Designing a minibinder against a Burkholderiaceae inner-membrane translocator

The target is an inner-membrane translocator from Burkholderiaceae, possibly a single domain of it, with the sequence: MGLSRSQSENRDLLYYERFLANQRERARGLISEELIEEHRRQPLGKQSDALARLAFILSNGPHAGKYAIRVIEPFKAYQIITLSGQRGVAPKTVDQKIYASPDEAYHATFLRRIVDLKL

The starting minibinder has the sequence: MTKKEKKKLKKELLKEAKKEIKKMIKRLQKKYGDGSDSDEFKYAVTFERTKIYLRYERKYKKIVKAFQ

Predicted structure:
């Protein structure tokens, strides 16, 4: 006789929460001024193993998928928005800034995820 | 490539991106039912529109680089 569905779900949730906490702690240990400057120089494209690992953890955290980039005008203007995921709630701009390139918007998003992680 | 050639390429790629966006909106309208009024639909359109435009911007950059 196997575990009940309620008991199995509780165990799965506990393991998932532990996994997420471990990933957040790993990300905190990876943050450095050197990696932030590397990302600033080239937010898209080739990244060192250390930066790629940090960026991956930041983008897959429980709140990381809530930032999105909105193209106001292709090639010229980009904006960071928050996606609520709730019915009836419109996306909100994160900061009134308009970025001139995708690189700048991606770097700003990266920095916001670091700030969120440290909270 | 010359300035005129780059401008023409950009315009052609944006025309194709807009075609793809129109098709994407039509698919999302079917998926969400009342396509123009829900915030969930507006979010989905915004997200997918950004993905499409960024893909064509990368394509533009690749083509320009190949002719340097």
């Amino acid at each position: 006789m196997g575990l009940s569905r309620s008991q199995s779900e509780n165990r799965d949730l506990l393991y998932y929460e532990r996994f997420l906490a471990n990933q957040r702690e790993r990300a905190r240990g990876l943050i450095s001024e050197e990696l932030i400057e590397e990302h600033r120089r080239q937010p898209l494209g080739k990244q060192s193993d250390a930066l790629a690992r940090l960026a991956f953890i930041l983008s897959n955290g429980p709140h990381a998928g809530k930032y999105a980039i909105r193209v106001i005008e292709p090639f010229k203007a980009y904006q960071i928005i928050t996606l609520s995921g709730q019915r009836g709630v419109a996306p909100k701009t994160v900061d009134q800034k308009i970025y001139a390139s995708p690189d700048e918007a991606y770097h700003a998003t990266f920095l916001r995820r670091i700030v969120d992680l440290k909270l | 490539m010359t300035k005129k050639e780059k401008k023409k390429l950009k315009k052609e790629l944006l025309k194709e991106a807009k075609k793809e966006i129109k098709k994407m909106i039509k698919r999302l309208q079917k998926k969400y039912g009342d396509g123009s009024d829900s915030d969930e639909f507006k979010y989905a359109v915004t997200f997918e529109r950004t993905k499409i435009y960024l893909r064509y911007e990368r394509k533009y950059k690749k083509i320009v680089k190949a002719f340097q």

All structures and binding outcomes here are predicted from computer models of the complex, and none is measured.

The first variant carries Glu40Asp+Tyr43Arg+Leu54Arg, and it is predicted to bind far less well than the starting design. All three positions lie in the binder's second helix, where Glu40 rests against target Arg87, Tyr43 against target Leu83 and Pro91, and Leu54 against target Pro102 and Tyr106. The variant has no reliable modelled placement on the target. Putting charged arginines against largely nonpolar surfaces is a plausible cause, although the three effects cannot be separated.

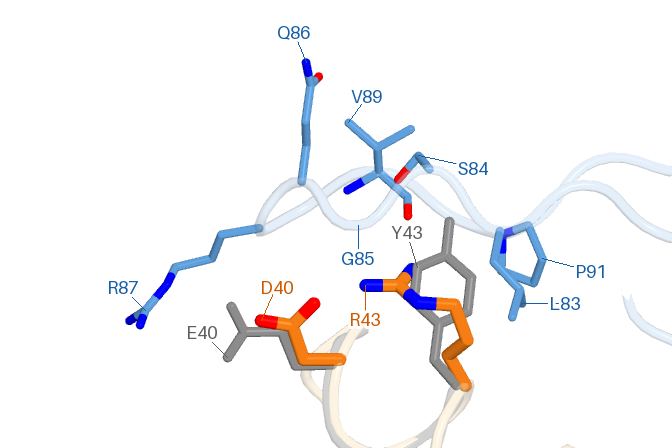
Tyr43Arg and Glu40Asp are overlaid on the earlier pose near target Leu83, Arg87 and Pro91, with old side chains in gray, new ones in orange and target residues in blue. Only one of the repeated predictions is pictured each time, with dashes for its possible hydrogen bonds; the description keeps to bonds found in a majority of the models.

Next, Lys61Tyr is classed as lowering predicted affinity. Lys61, late in the second helix, has no lasting contact with the target in the starting design, and with tyrosine there the binding arrangement becomes uncertain. No lost contact of the lysine explains this result.

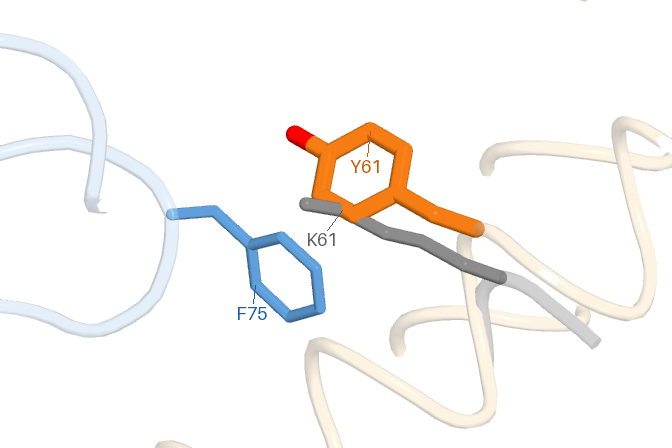
Lys61Tyr is shown with target Phe75.

The binder is now changed by Leu14Glu+Arg49Ile+Tyr60Leu, and predicted binding is severely impaired. Leu14, in the first helix, lies against target Pro74 and Phe75, and Tyr60, in the second, also meets Phe75. Arg49 makes a hydrogen bond to the backbone of target Val71. The variant cannot be placed with confidence. It brings a charge to a hydrophobic patch, removes an aromatic ring and gives up a hydrogen-bonding side chain, any of which could be costly.

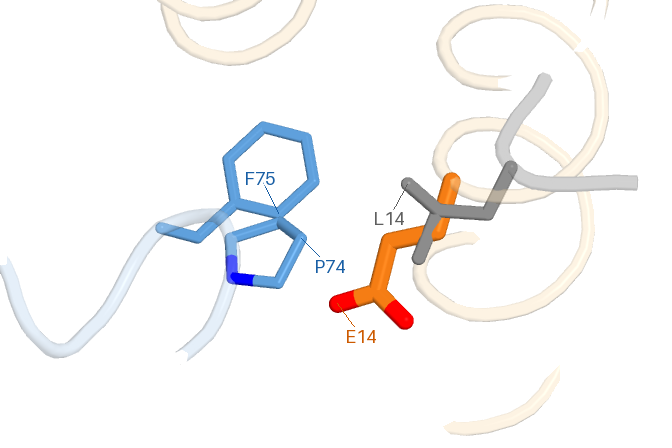
Leu14Glu is shown with target Pro74 and Phe75.

The Arg49Phe form of the binder is expected to grip the target far less tightly. Its modelled position is unreliable, and this time a single mutation is responsible. Arginine can reach out and donate a hydrogen bond to the backbone of target Val71, whereas phenylalanine is rigid and has no side-chain donor. This suggests that the strand containing Val71 needs a polar partner here.

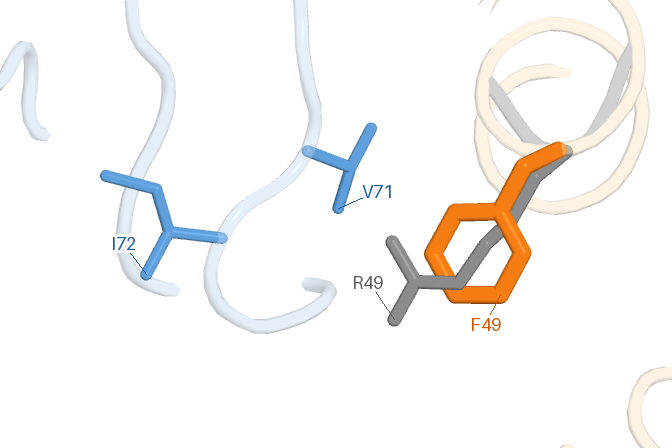
Arg49Phe is laid onto the earlier pose beside target Val71 and Ile72.

Predicted affinity for the Glu57Leu variant goes down sharply. Glu57, in the second helix, lies against target Phe75 and forms hydrogen bonds to that residue's backbone and to target Tyr78. Leucine could supply nonpolar contact but neither bond, and no dependable complex emerges. The site seems to need some polar character despite its aromatic surroundings.

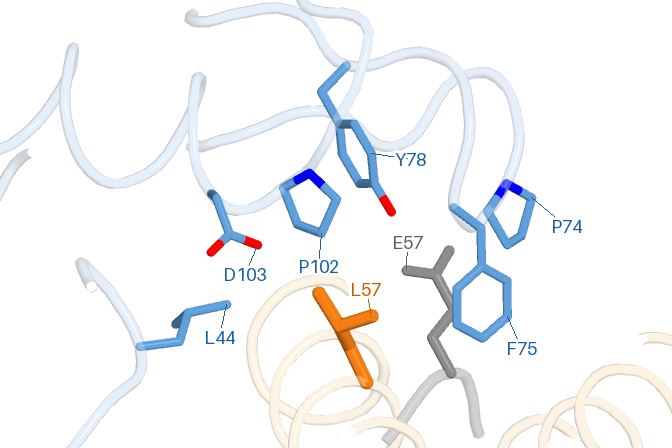
Glu57Leu is shown among target Phe75, Tyr78 and Pro102.

If Thr50Pro+Glu57Asn is introduced, the starting design remains by far the better predicted binder. Thr50 sits against target Val71 and hydrogen-bonds to the backbone of target Ile69 and Val71. Proline lacks the hydroxyl and tends to distort the middle of a helix, while asparagine at 57 is shorter than glutamate and uncharged. Either could account for the variant's uncertain placement.

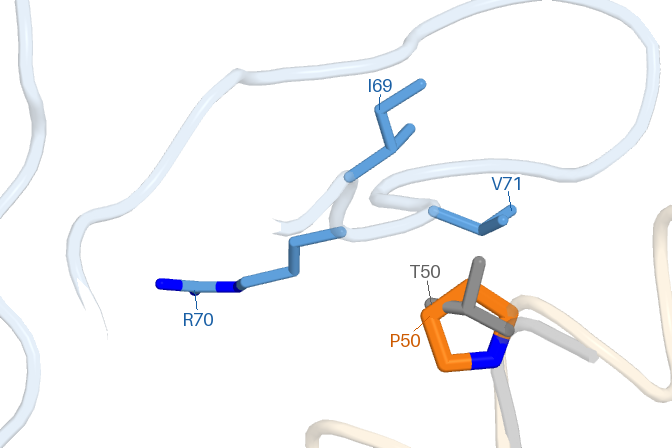
Thr50Pro is overlaid on the earlier pose next to target Ile69, Arg70 and Val71.

Tyr53Arg is classed as strongly reducing predicted affinity. The ring of Tyr53, in the middle of the second helix, covers target Val71 and Pro74. With arginine, the model finds no convincing way to seat the binder. A flexible, charged side chain is probably a poor substitute for a broad ring on this nonpolar surface.

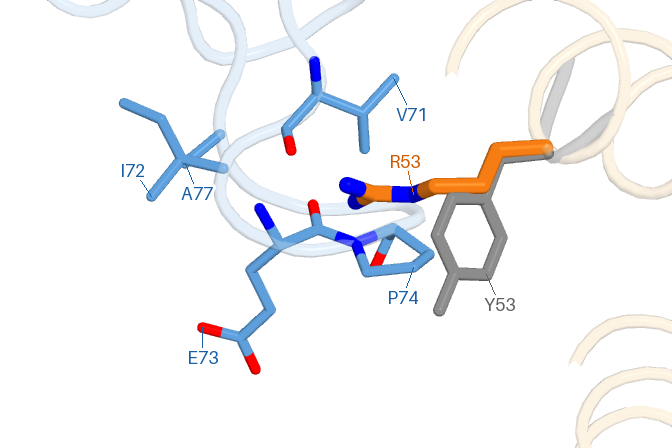
Tyr53Arg is laid onto the earlier pose near target Val71 and Pro74.

When the binder is changed by Phe47Asn, what follows is a large predicted enhancement of binding. Phe47, in the second helix, has no persistent target contact, and the asparagine only grazes target Ala68. The neighbouring binder residue Thr46 also gains contact with Ala68. These small changes hardly explain so large a gain, though removing a bulky ring may let the helix settle more comfortably. Phe47Asn is kept, and this variant becomes the best design so far.

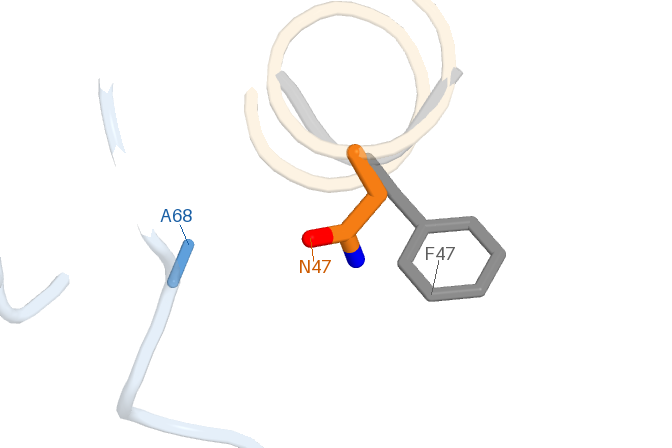
Phe47Asn is shown near target Ala68, with the old binder laid onto the new pose.

The Leu14Tyr+Tyr43Leu+Glu57Trp form is predicted to hold the target much more loosely than the best design so far. In that design, binder Tyr43 lies against target Gly65, Ala68 and Leu83 and hydrogen-bonds to the backbone of target Tyr67, a bond that a leucine side chain cannot make. Larger rings at 14 and 57 may crowd target Phe75, and the glutamate that bonds to target Tyr78 is gone. With no trustworthy pose for the variant, these remain possibilities.

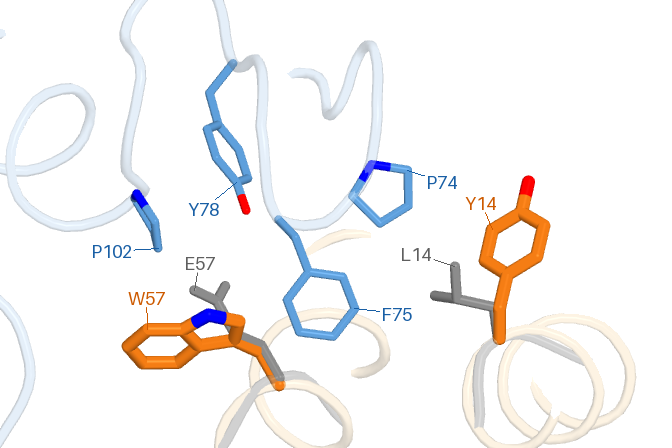
Glu57Trp and Leu14Tyr are overlaid on the earlier pose around target Pro74, Phe75 and Tyr78.

For Lys42Asn+Tyr53His, predicted affinity falls steeply. Lys42, early in the second helix, only brushes target Val89, and asparagine there makes no regular contact. His53 still meets target Val71 but no longer covers Pro74, and binder Arg49 loses its hydrogen bond to the Val71 backbone. The smaller, more polar ring is the likelier cause, in keeping with Tyr53Arg, although it is not tested alone.

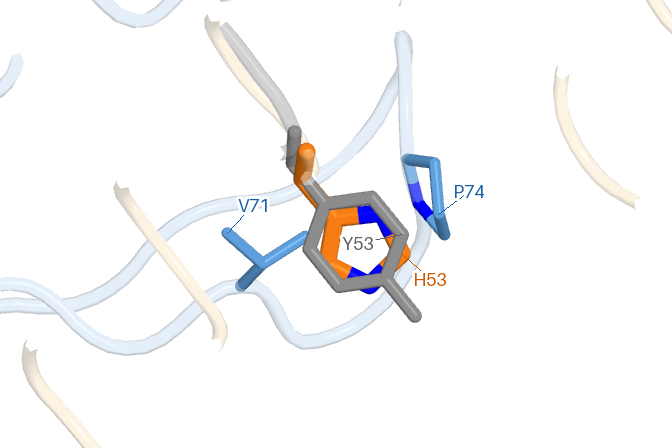
Tyr53His is shown with target Val71 and Pro74.

If Thr46Glu goes ahead, the best design so far is expected to remain much the stronger binder. Thr46 fits against target Ala68, whereas the glutamate makes only glancing contact with target Ile69 and Arg70. Binder Asp39, in the loop between the helices, picks up contact with target Ser84, but this does not compensate. The position appears to suit a compact side chain, and a nearby arginine does not guarantee that an added acid will form a salt bridge.

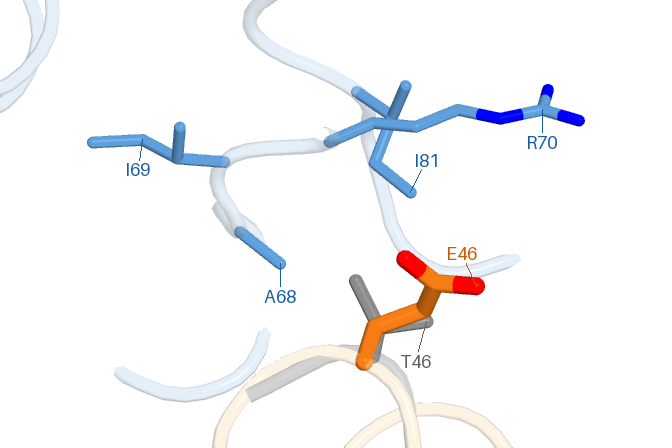
Thr46Glu is shown beside target Ala68, Ile69 and Arg70.

The pair Thr50Ser+Glu57Asp is classed as enhancing predicted affinity. Both side chains shrink while keeping their chemistry, and the binder shifts on the target. Thr50 lies against target Ile69 and Val71 and bonds to the Ile69 backbone; Ser50 instead meets Arg70 and Val71 and bonds to the Val71 backbone. Asp57 keeps the contact with target Phe75 and the hydrogen bond to Tyr78, and adds contact with Pro102.

Farther away, binder Glu40 gains a salt bridge with target Arg87, Tyr43 trades target Ala68 for Gly88, and Asp39 lets go of target Gly85. The benefit may come from this overall reseating, and neither mutation can take sole credit. Both join Phe47Asn in the best design so far.

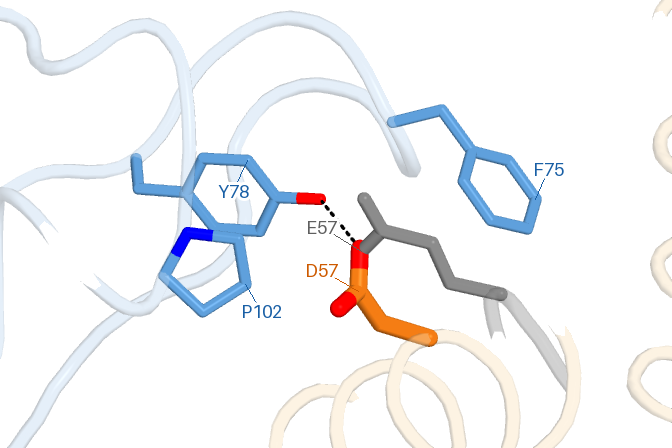
Glu57Asp is shown with target Phe75, Tyr78 and Pro102.

The binder is next changed by Tyr43Pro+Asp57Tyr+Lys61Tyr, and predicted binding improves. Tyr43 lies along target residues Gly88 to Pro91, a contact that proline gives up. Tyr57 retains target Phe75 and Pro102, reaches Leu44 and Asp103, and hydrogen-bonds to Asp103 in place of Tyr78. Tyr61 exchanges the lysine's salt bridge with Asp103 for packing against target Leu44 and Gly45. Binder Arg49 also recovers its bond to the target Val71 backbone.

The two tyrosines plausibly work together to extend the interface over Leu44. Lys61Tyr alone lowers predicted affinity in the starting design, so its effect may depend on its neighbours and the pose, or its partners here may outweigh it. All three mutations are carried forward.

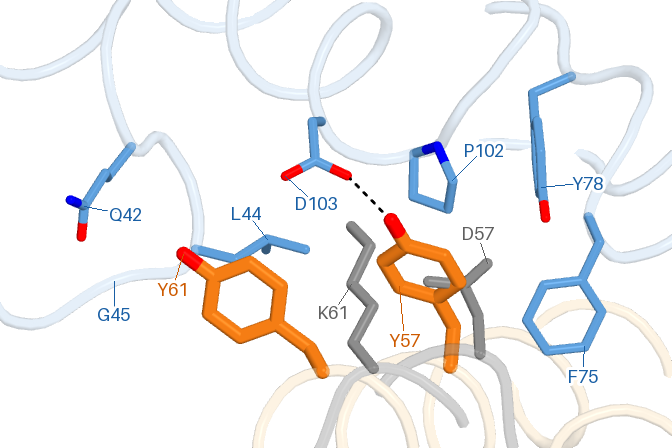
Asp57Tyr and Lys61Tyr are shown near target Leu44, Gly45, Phe75, Pro102 and Asp103.

The Glu40Pro+Arg49Lys+Tyr57Phe form is modelled as gripping the target less tightly than the best design so far. Pro40 still touches target Arg87 but cannot form the salt bridge. Lys49 does not maintain the arginine's bond to target Val71. Phe57 keeps target Leu44, Phe75 and Pro102 but, lacking a hydroxyl, loses Asp103. Each mutation removes a polar interaction, so the decline is understandable even though their shares are unknown.

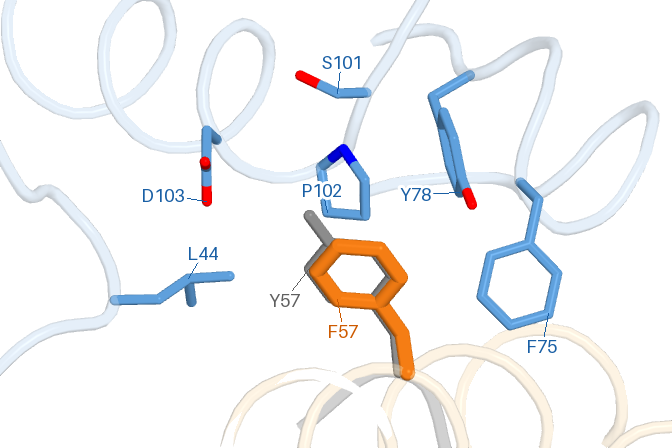
Tyr57Phe is shown among target Leu44, Phe75, Pro102 and Asp103.

Predicted affinity for the Lys7Glu+Tyr57Glu+Tyr61Arg variant goes down. Position 7, in the first helix, has no sustained target contact with either residue. Glu57 restores the hydrogen bonds to target Tyr78 and the Phe75 backbone, but gives up Leu44, Pro102 and Asp103. Arg61 keeps target Leu44 and loses Gly45, while binder Leu54 comes away from Pro102. The recovered bonds apparently do not repay the lost aromatic packing.

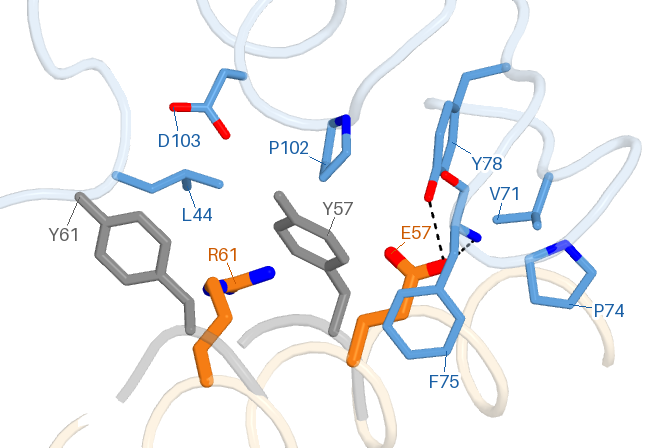
Tyr57Glu and Tyr61Arg are shown near target Leu44, Phe75, Tyr78 and Pro102.

If Tyr60Asn is made, the best design so far stays well ahead in predicted binding. Tyr60 leans on target Phe75, and the small, polar asparagine makes no stable contact. Binder Arg49 also loses its bond to target Val71, and Tyr57 its packing on target Asp103. The ring at 60 therefore seems to steady the interface well beyond its own contact.

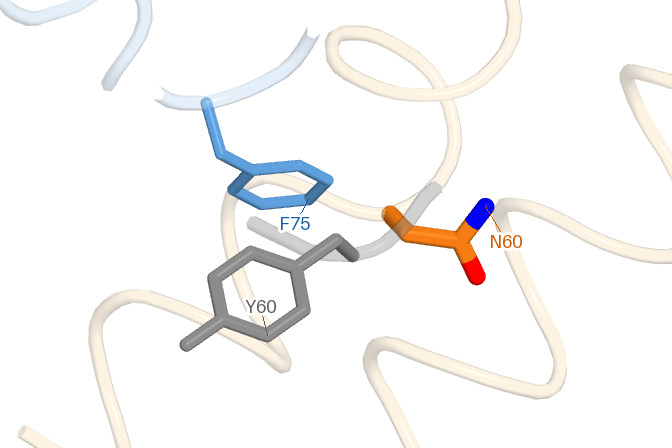
Tyr60Asn is shown with target Phe75.

The best design overall carries Tyr43Pro+Phe47Asn+Thr50Ser+Glu57Tyr+Lys61Tyr relative to the start. It is predicted to bind far better than the starting design, and its interface is modelled with confidence. Its sequence is: MTKKEKKKLKKELLKEAKKEIKKMIKRLQKKYGDGSDSDEFKPAVTNERSKIYLRYYRKYYKIVKAFQ

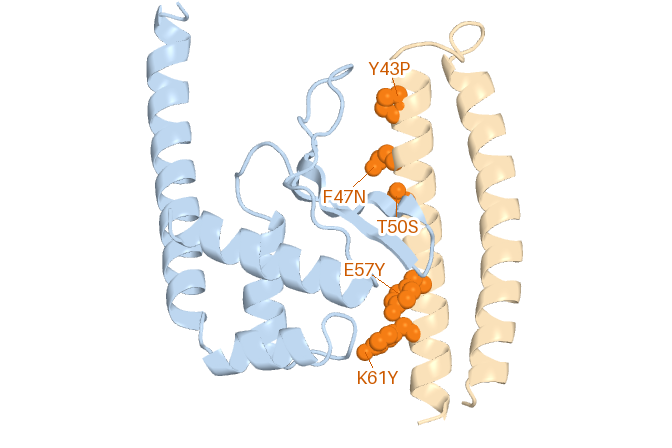
The final complex shows the target in pale blue and the binder in pale orange, with side chains that differ from the start as orange spheres.

The predictions favor a binder that lays its second helix along the target's Ile69 to Val71 strand and surrounds the Pro74 and Phe75 loop. Along the strand, they favor a compact residue such as threonine at binder position 46, and arginine at 49 and a small hydroxyl side chain at 50 to bond with the Val71 backbone. Around the loop, they favor tyrosines at 53 and 60, supported by Lys10 and Leu14 from the first helix. Binder Leu54 supplies nonpolar contact with target Ile69, Val71, Tyr78 and Pro102.

At position 57, the favored residue both packs and hydrogen-bonds, with tyrosine reaching target Asp103 and joining Tyr61 over target Leu44. At the other end of the helix, Glu40 pairs with target Arg87. Asparagine is strongly favored over phenylalanine at 47, while the ring at 43 can be spared in the final combination. The predictions argue against trading the rings at 53 and 60 for smaller or charged residues, placing glutamate at 46, or leaving 49 or 57 without a side chain that can hydrogen-bond.